Client: My target is a ketosteroid isomerase-related protein from Actinomycetota. The site mixes greasy proline, leucine and methionine side chains with charged groups and exposed loop backbone. How can a nanobody cover the first kind while satisfying the rest?

The target is: MGEAREITDRLLDAYIAGDRDALVRLYATDAVAETPDAPRIEGGTAIADYLMAVRRAFPDAGRESTTRYESGDTAIDEGFFVGTHTEALITAEGLEVPPTGRSVRLRECNIVTVKDGMAVSHRQYFDQLDLMSQLGLVEPGGDTGSSRDAPSTDTSR

The starting nanobody is: QVQLQESGGGLVQAGSSLRLACAATGSTFNIVIMGWYRQAPGKQRGMVAIIQPDGETHYADSVKGRFTISRDNAKNTVYLQMNSLKPEDTATYYCHALSVSIGGRKIPLGNYWGQGTQVTVSS

Folding the sequences together gives this model.
């Protein structure tokens, strides 16, 4: 197990624990992150704050079924982000997504490059449409959400 | 653009009921969540209740069992039935709508707020 793997494991553990101070220490001051909904986050403090905003929206956040790889200075984590959306999520643009009460199990990949004992690059991949669908904000496979999805035999109780 | 218009606020005695309504007009076709927030003097605005298009709801703990949110999707109107009102429920109540548009690889979000309606509950 190399340094990249060790730092990445601590980083993900700190994120799930909601430990902002640990996150700030684990990212280099000039670290850069990229995610589907935040295409460039510059600075270790800014990355930690982004992660904490997500963590606050899902107070029971966790990770499941992680597959871990390492190649040189880069660690790769494949797994699922799990949590229940019970607090508002404020996007980087200042938009509020109201607490939906929905639980998610979102497949994601995290690619972290480490130099001198600190994360300098973090790329995160996940399907935004899948996330929105699990949160009930769009219908799976539909454009507009126009559907005849009323239960055929369900009592309206 | 979406416009939200609240109605139904007023001054009532503790233990009374009120029903708020919020109608959405304009480019309403992408609205996915409607809800009610409230703000008392000196406090931050807080979620009271939200409802999704399929009828799923979420309530603040302080109003569970007393307030009921409902939605008429055909009219893009949301209602808040407020029963067993307490002086602590005194606030300005704001209607909120979240829109979600699907286009390419981006999913743009929109927030819309009404002007608010006053609810005052006296002892």
């Amino acid at each position: 197990m190399g340094e990249a793997r060790e730092i990445t494991d601590r980083l993900l553990d700190a994120y799930i624990a909601g430990d902002r101070d640990a996150l700030v220490r684990l990212y280099a001051t000039d670290a850069v992150a990229e995610t589907p909904d935040a295409p460039r986050i510059e600075g270790g403090t800014a990355i930690a704050d982004y992660l904490m905003a997500v963590r606050r929206a899902f107070p029971d956040a966790g990770r499941e079924s992680t597959t871990r790889y390492e190649s040189g200075d880069t660690a790769i984590d494949e797994g699922f982000f799990v949590g229940t959306h019970t607090e508002a999520l404020i996007t980087a643009e200042g938009l509020e997504v109201p607490p939906t009460g929905r639980s998610v199990r979102l497949r994601e990949c995290n690619i972290v490059t480490v130099k001198d004992g600190m994360a300098v690059s973090h790329r995160q991949y996940f399907d935004q449409l899948d996330l929105m669908s699990q949160l009930g904000l769009v219908e799976p496979g539909g454009d507009t959400g126009s559907s005849r999805d009323a239960p055929s035999t369900d009592t309206s109780r | 653009q979406v416009q939200l218009q609240e109605s139904g606020g007023g001054l009532v005695q503790a233990g009374s009921s009120l029903r708020l309504a919020c109608a959405a007009t304009g480019s309403t076709f992408n609205i996915v969540i409607m809800g009610w927030y409230r703000q008392a003097p000196g406090k931050q605005r807080g979620m009271v209740a939200i409802i999704q298009p399929d009828g799923e709801t979420h309530y603040a703990d302080s109003v569970k069992g007393r307030f009921t949110i409902s939605r008429d999707n055909a009219k893009n109107t949301v209602y808040l039935q407020m029963n067993s009102l307490k002086p602590e429920d005194t606030a300005t109540y704001y209607c909120h709508a979240l829109s979600v548009s699907i286009g390419g690889r981006k999913i743009p979000l929109g927030n819309y707020w009404g002007q608010g309606t006053q609810v005052t509950v006296s002892s």

Consultant: All structures here are computed models, and the binding effects are predicted from them, not measured. Numbering is sequential along each chain, not an antibody scheme. Initially, binder I33, I50, H96 and L98 gather around target P98, while binder Y37 and N111 hydrogen-bond to target E96, and binder D54 pairs with target R102. Each candidate is built on the reference, the best design so far, and compared with it.

Client: What happens with Q52M in CDR2 and R105L in CDR3?

Consultant: Predicted binding is stronger, and this becomes the reference. Binder position 52 trades hydrogen bonds to target R102 and the L135 backbone for packing against target T100 and G136. Binder E56 gains a salt bridge to R102, perhaps compensating. L105 makes no stable contact, but neither change is isolated.

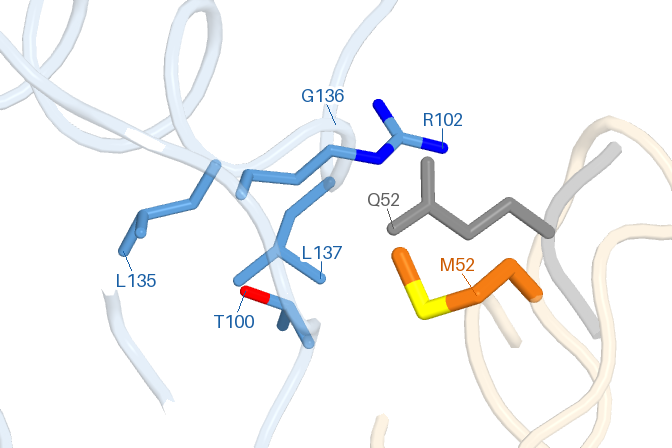
Q52M near target T100, R102 and L135 to L137, with the old side chain gray, the new orange and target residues blue. Throughout, dashed lines are the polar contacts of just the one model drawn; the description keeps to bonds found in a majority of the models.

Client: And V32T in CDR1 with H58P in CDR2?

Consultant: The pair is predicted to be neutral, so the reference stays. Threonine, similar in shape to valine, still rests against target L137. Proline loses histidine's hydrogen bond to the target T100 backbone, but the nanobody shifts and its P53 meets target G136, possibly offsetting that.

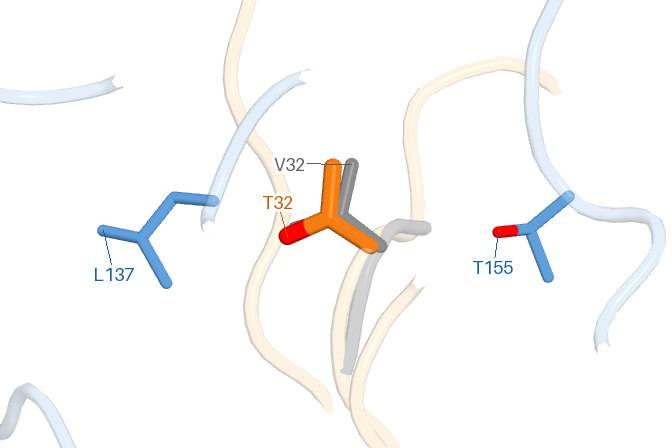
V32T near target L137 and T155, with the old binder laid onto the new pose.

Client: What about L105I and N111S, both in CDR3?

Consultant: This candidate is predicted to bind more weakly. Binder position 105 stays free. Serine keeps contact with target L95 but may be too short to reach the E96 backbone as asparagine does. The pose moves, and binder Y37 also loses its hydrogen bond to E96.

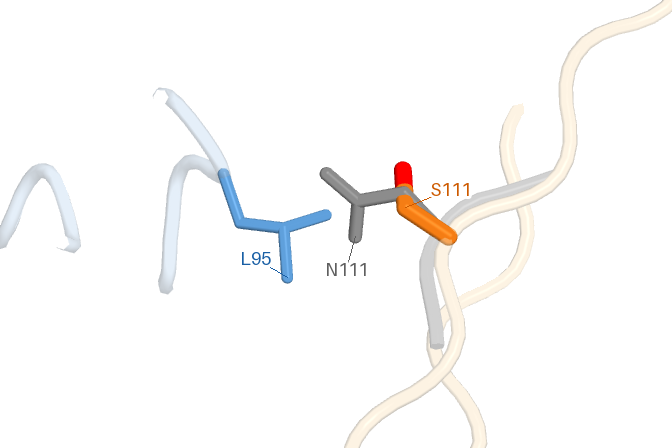
N111S beside target L95, with the old binder laid onto the new pose.

Client: How do V32P and I33L in CDR1 fare?

Consultant: They are predicted to be deleterious. Both positions still touch target L137, and leucine retains target P98, so the contacts don't explain it. The pose shifts, perhaps because proline constrains the loop.

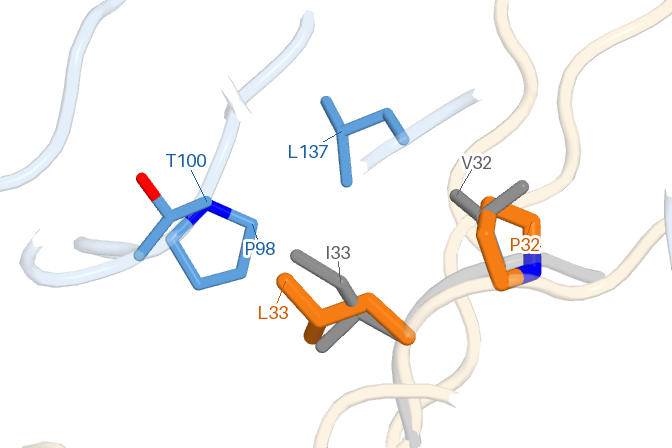
I33L and V32P near target P98, T100 and L137, with the old binder laid onto the new pose.

Client: Suppose each CDR gets a change: V32L, I50S and G104A?

Consultant: Predicted binding is much weaker, with no reliable placement of the nanobody. In the reference, binder V32 lies against target L137 and binder I50 against target P98, while G104 has no lasting contact. Serine may leave that proline poorly covered, or leucine may crowd its neighbours.

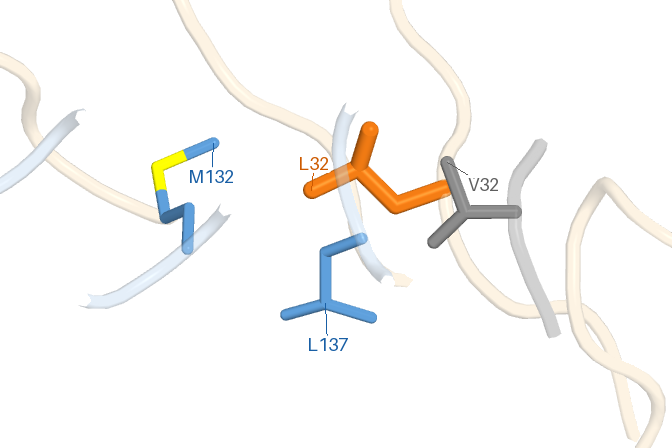
V32L near target M132 and L137.

Client: What of D54N in CDR2 with L98Y in CDR3?

Consultant: That is predicted to be strongly deleterious, and the binding geometry is uncertain. Asparagine removes the charge that pairs with target R102, and tyrosine adds bulk where leucine meets target L137. Either could be responsible.

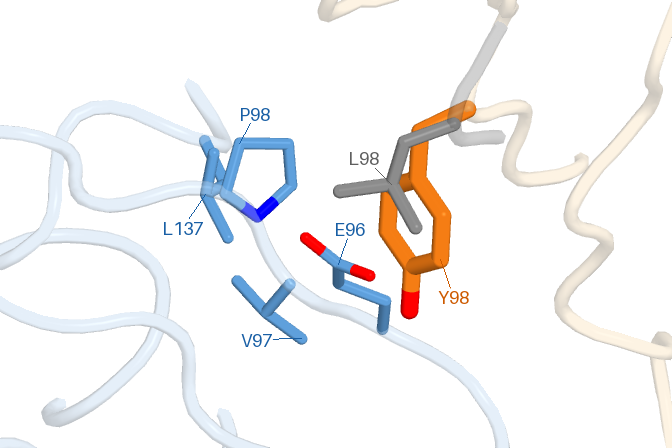
L98Y laid onto the earlier design's pose, near target E96, V97, P98 and L137.

Client: What if V32T comes with H58R?

Consultant: The candidate is predicted to bind more tightly, and both changes carry forward. In a shifted pose, threonine adds a hydrogen bond to the target L137 backbone. Arginine lies along target T100 and G101, bonding to the backbone of P99 instead of T100. Since V32T with H58P is neutral, arginine's reach and hydrogen-bond donors probably matter.

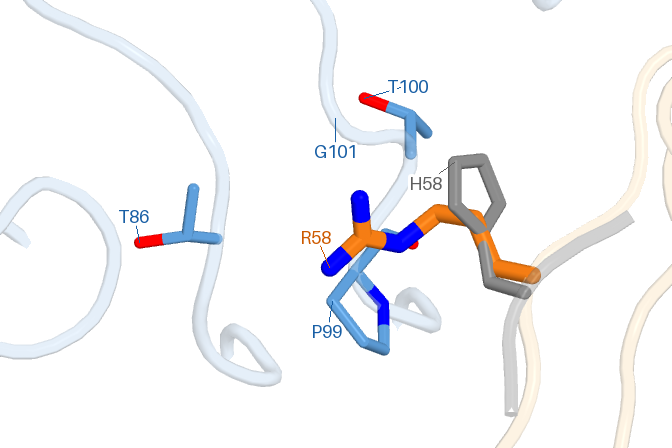
H58R near target T86, P99, T100 and G101.

Client: And I102V, G103T and I107V in CDR3?

Consultant: Together they are predicted to be beneficial, giving a new reference. Binder V107 keeps target Q128 and L129 and adds M132, suggesting that a smaller side chain fits this helix well. Binder V102 only grazes target V138, and T103 finds no steady partner. Binder M52 gains target L137 as binder L98 eases away. No single change can take the credit.

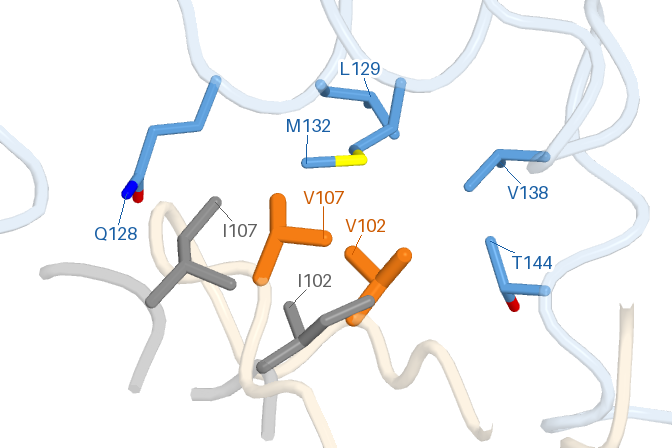
I107V and I102V near target Q128, L129, M132 and V138.

Client: What does reverting with M52Q do, alongside N111D?

Consultant: Predicted binding is weaker. Glutamine hydrogen-bonds to target R102 and the T100 backbone but gives up methionine's packing on T100, G136 and L137. Aspartate keeps the bond to the target E96 backbone, yet brings a negative charge near that glutamate. Lost packing and repulsion are both plausible causes.

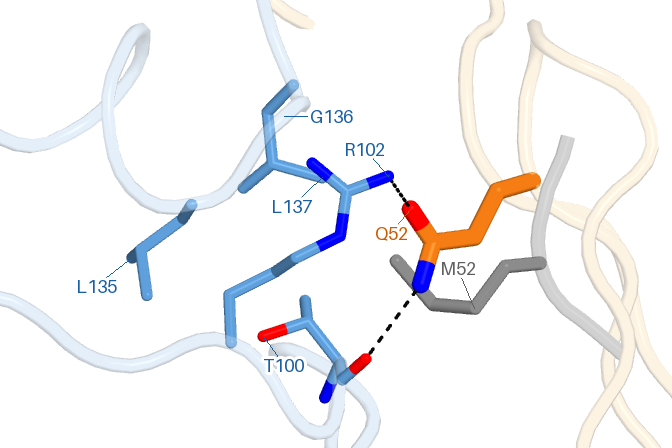
M52Q near target T100, R102 and L135 to L137.

Client: How about E56Q in CDR2, with V100N and N111L in CDR3?

Consultant: This one is predicted to bind far more weakly. Glutamine forfeits the salt bridge to target R102, and leucine's side chain cannot hydrogen-bond to the target E96 backbone. Binder Y37 also leaves E96 as the pose moves. A new bond from binder N100 to the target L137 backbone apparently cannot compensate.

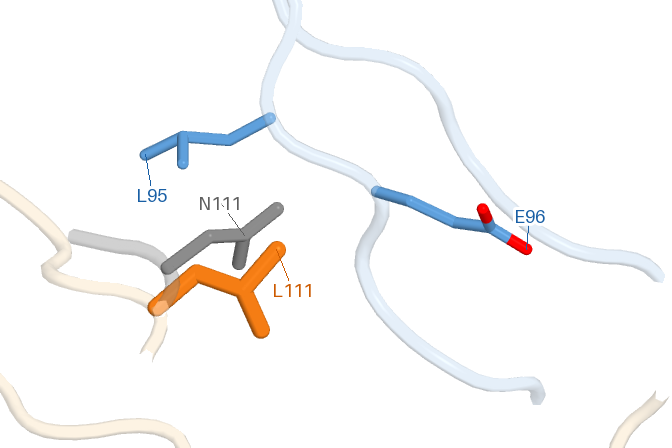
N111L beside target L95 and E96.

Client: And R58W with L98Y?

Consultant: Predicted binding is much weaker, and no dependable pose emerges. Tryptophan puts a rigid ring where arginine follows target P99 to G101. Both candidates containing L98Y lack a clear pose, which suggests crowding near target P98, although that change never appears alone.

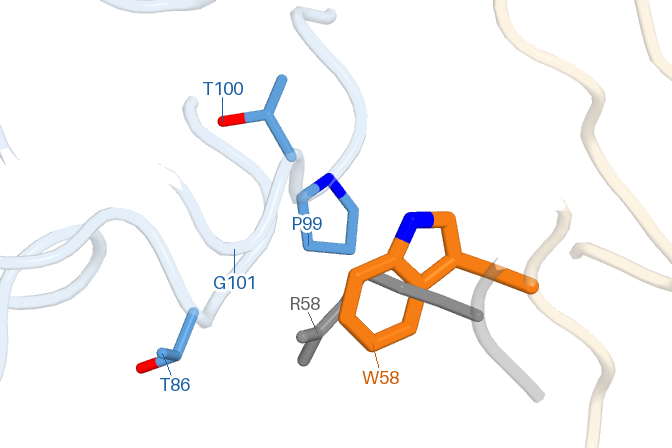
R58W near target T86, P99, T100 and G101.

Client: What about N30D in CDR1 with L105K?

Consultant: They are predicted to be deleterious. Both sit at the rim: position 30 goes from brushing target T144 to brushing G145 and S146, and position 105 still skims target Q128. Those contacts explain little, though the nanobody shifts and its M52 loses target L137.

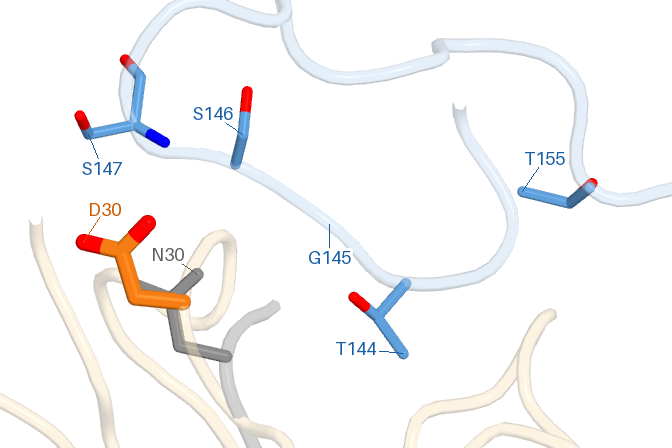
N30D near target T144 to S147.

Client: Take S27G in CDR1, I50D in CDR2 and L109F in CDR3.

Consultant: The set is predicted to be strongly deleterious. Aspartate loses isoleucine's contact with target P98, and a charge probably suits that nonpolar ring poorly. Phenylalanine leaves target M132 for T91, L95 and V97, while binder Y37 loses target E96. Position 27 stays out of contact.

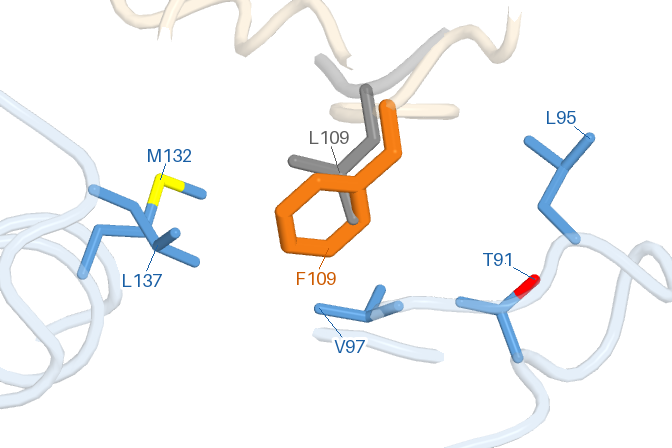
L109F near target T91, L95, V97 and M132.

Client: What do L98I, L109N and N111I do to CDR3?

Consultant: Predicted binding is far weaker, with no trustworthy pose to inspect. The changes put a polar group where leucine covers target M132, and a hydrocarbon where asparagine bonds to the target E96 backbone. Both look like chemical mismatches, and isoleucine's branching at binder position 98 may add strain.

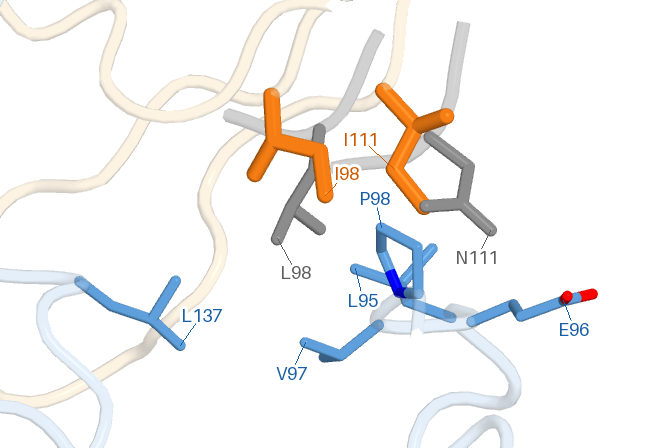
N111I and L98I near target L95 to P98 and L137.

Client: And E56V and R58L, with K106A in CDR3?

Consultant: The candidate is predicted to bind much more weakly. Valine drops the salt bridge to target R102. Leucine touches target P99 but lacks arginine's backbone bond and its contact with T100 and G101. Binder K106 only brushes target Q128 in the reference, so the CDR2 losses seem the likelier cause.

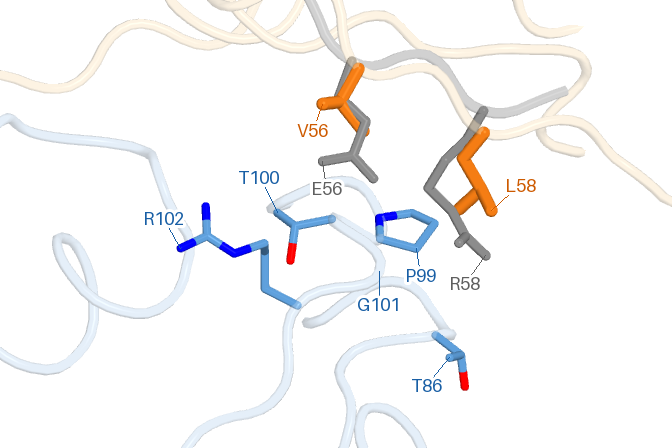
R58L and E56V near target P99 to R102.

Client: How does M52A fare with P108L and L109F in CDR3?

Consultant: The combination is predicted to be highly deleterious. Alanine loses methionine's contacts with target T100, G136 and L137, probably leaving a gap. Phenylalanine keeps target M132 and adds T91 and V97, but the pose shifts and binder V107 loses target L129. Binder L108 hardly reaches target T153.

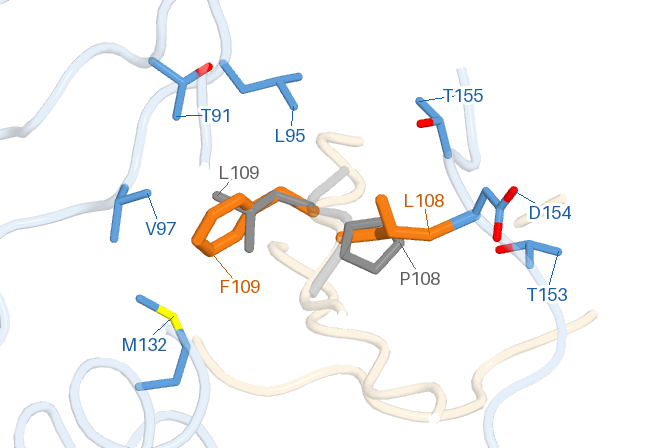
L109F and P108L near target T91, V97, M132 and T153.

Client: What about N30L and R58T?

Consultant: Predicted binding is much weaker. Leucine, like asparagine, only skims target T144, whereas threonine loses arginine's whole hold on target P99 to G101. That suggests a need for reach at binder position 58, without isolating it.

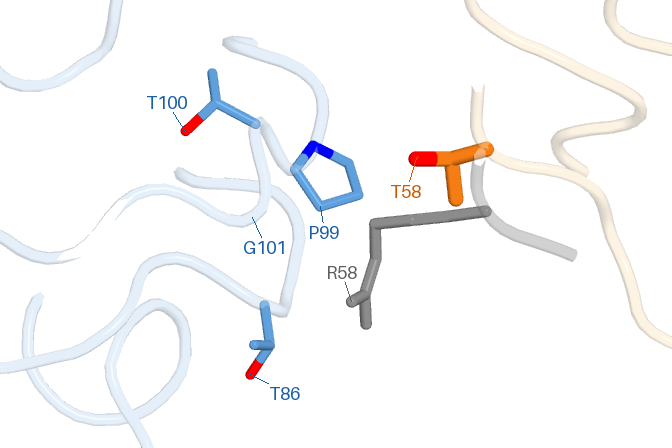
R58T near target T86, P99, T100 and G101.

Client: And S101R, G110R and N111R in CDR3?

Consultant: They are predicted to be strongly deleterious. Binder R101 and R110 make little or no contact. R111 still lies against target L95 and E96, but loses the backbone hydrogen bond and forms no salt bridge. Positive charge near E96 seems no substitute for asparagine's geometry.

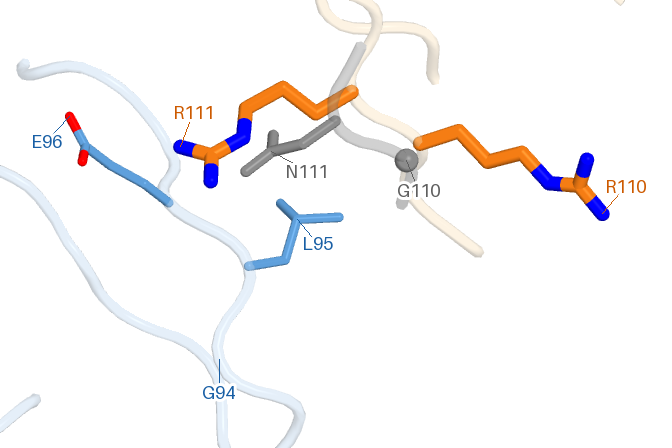
N111R and G110R near target G94, L95 and E96.

Client: Which design comes out best overall?

Consultant: The one carrying V32T, Q52M, H58R, I102V, G103T, R105L and I107V. Its predicted binding is much stronger than the starting design's, and its interface is modelled with confidence.

Its sequence is: QVQLQESGGGLVQAGSSLRLACAATGSTFNITIMGWYRQAPGKQRGMVAIIMPDGETRYADSVKGRFTISRDNAKNTVYLQMNSLKPEDTATYYCHALSVSVTGLKVPLGNYWGQGTQVTVSS

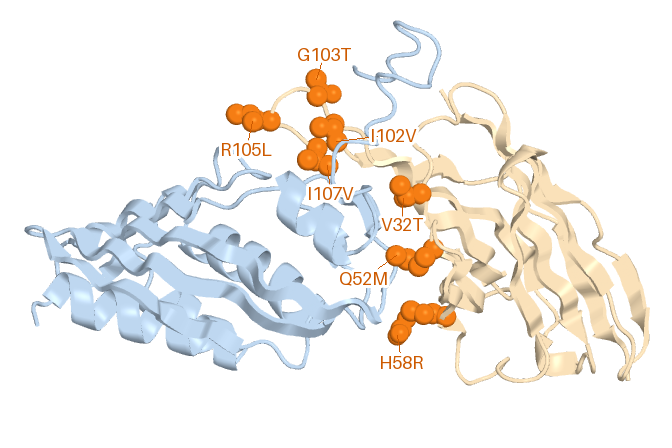
The final complex, with the target pale blue, the binder pale orange and side chains that differ from the start as orange spheres.

Client: So what does this target want from a binder?

Consultant: The predictions favor a nonpolar core edged with well-placed polar groups. Binder I33, I50 and H96 cover target P98, and framework M47 covers target P99. Binder T32 and M52 meet target L137, while aliphatic V107 and L109 fit the target helix around M132.

At the edges, they favor acidic D54 and E56 facing target R102, a long hydrogen-bond donor, R58, along target P99 to G101, and framework Y37 with neutral N111 bonding to target E96.

Because the changes come in groups, individual preferences remain inferences. Still, the predictions argue against replacing binder N111, removing those acids, shortening M52 or R58, making position 50 polar, or putting aromatic rings at positions 98 and 109.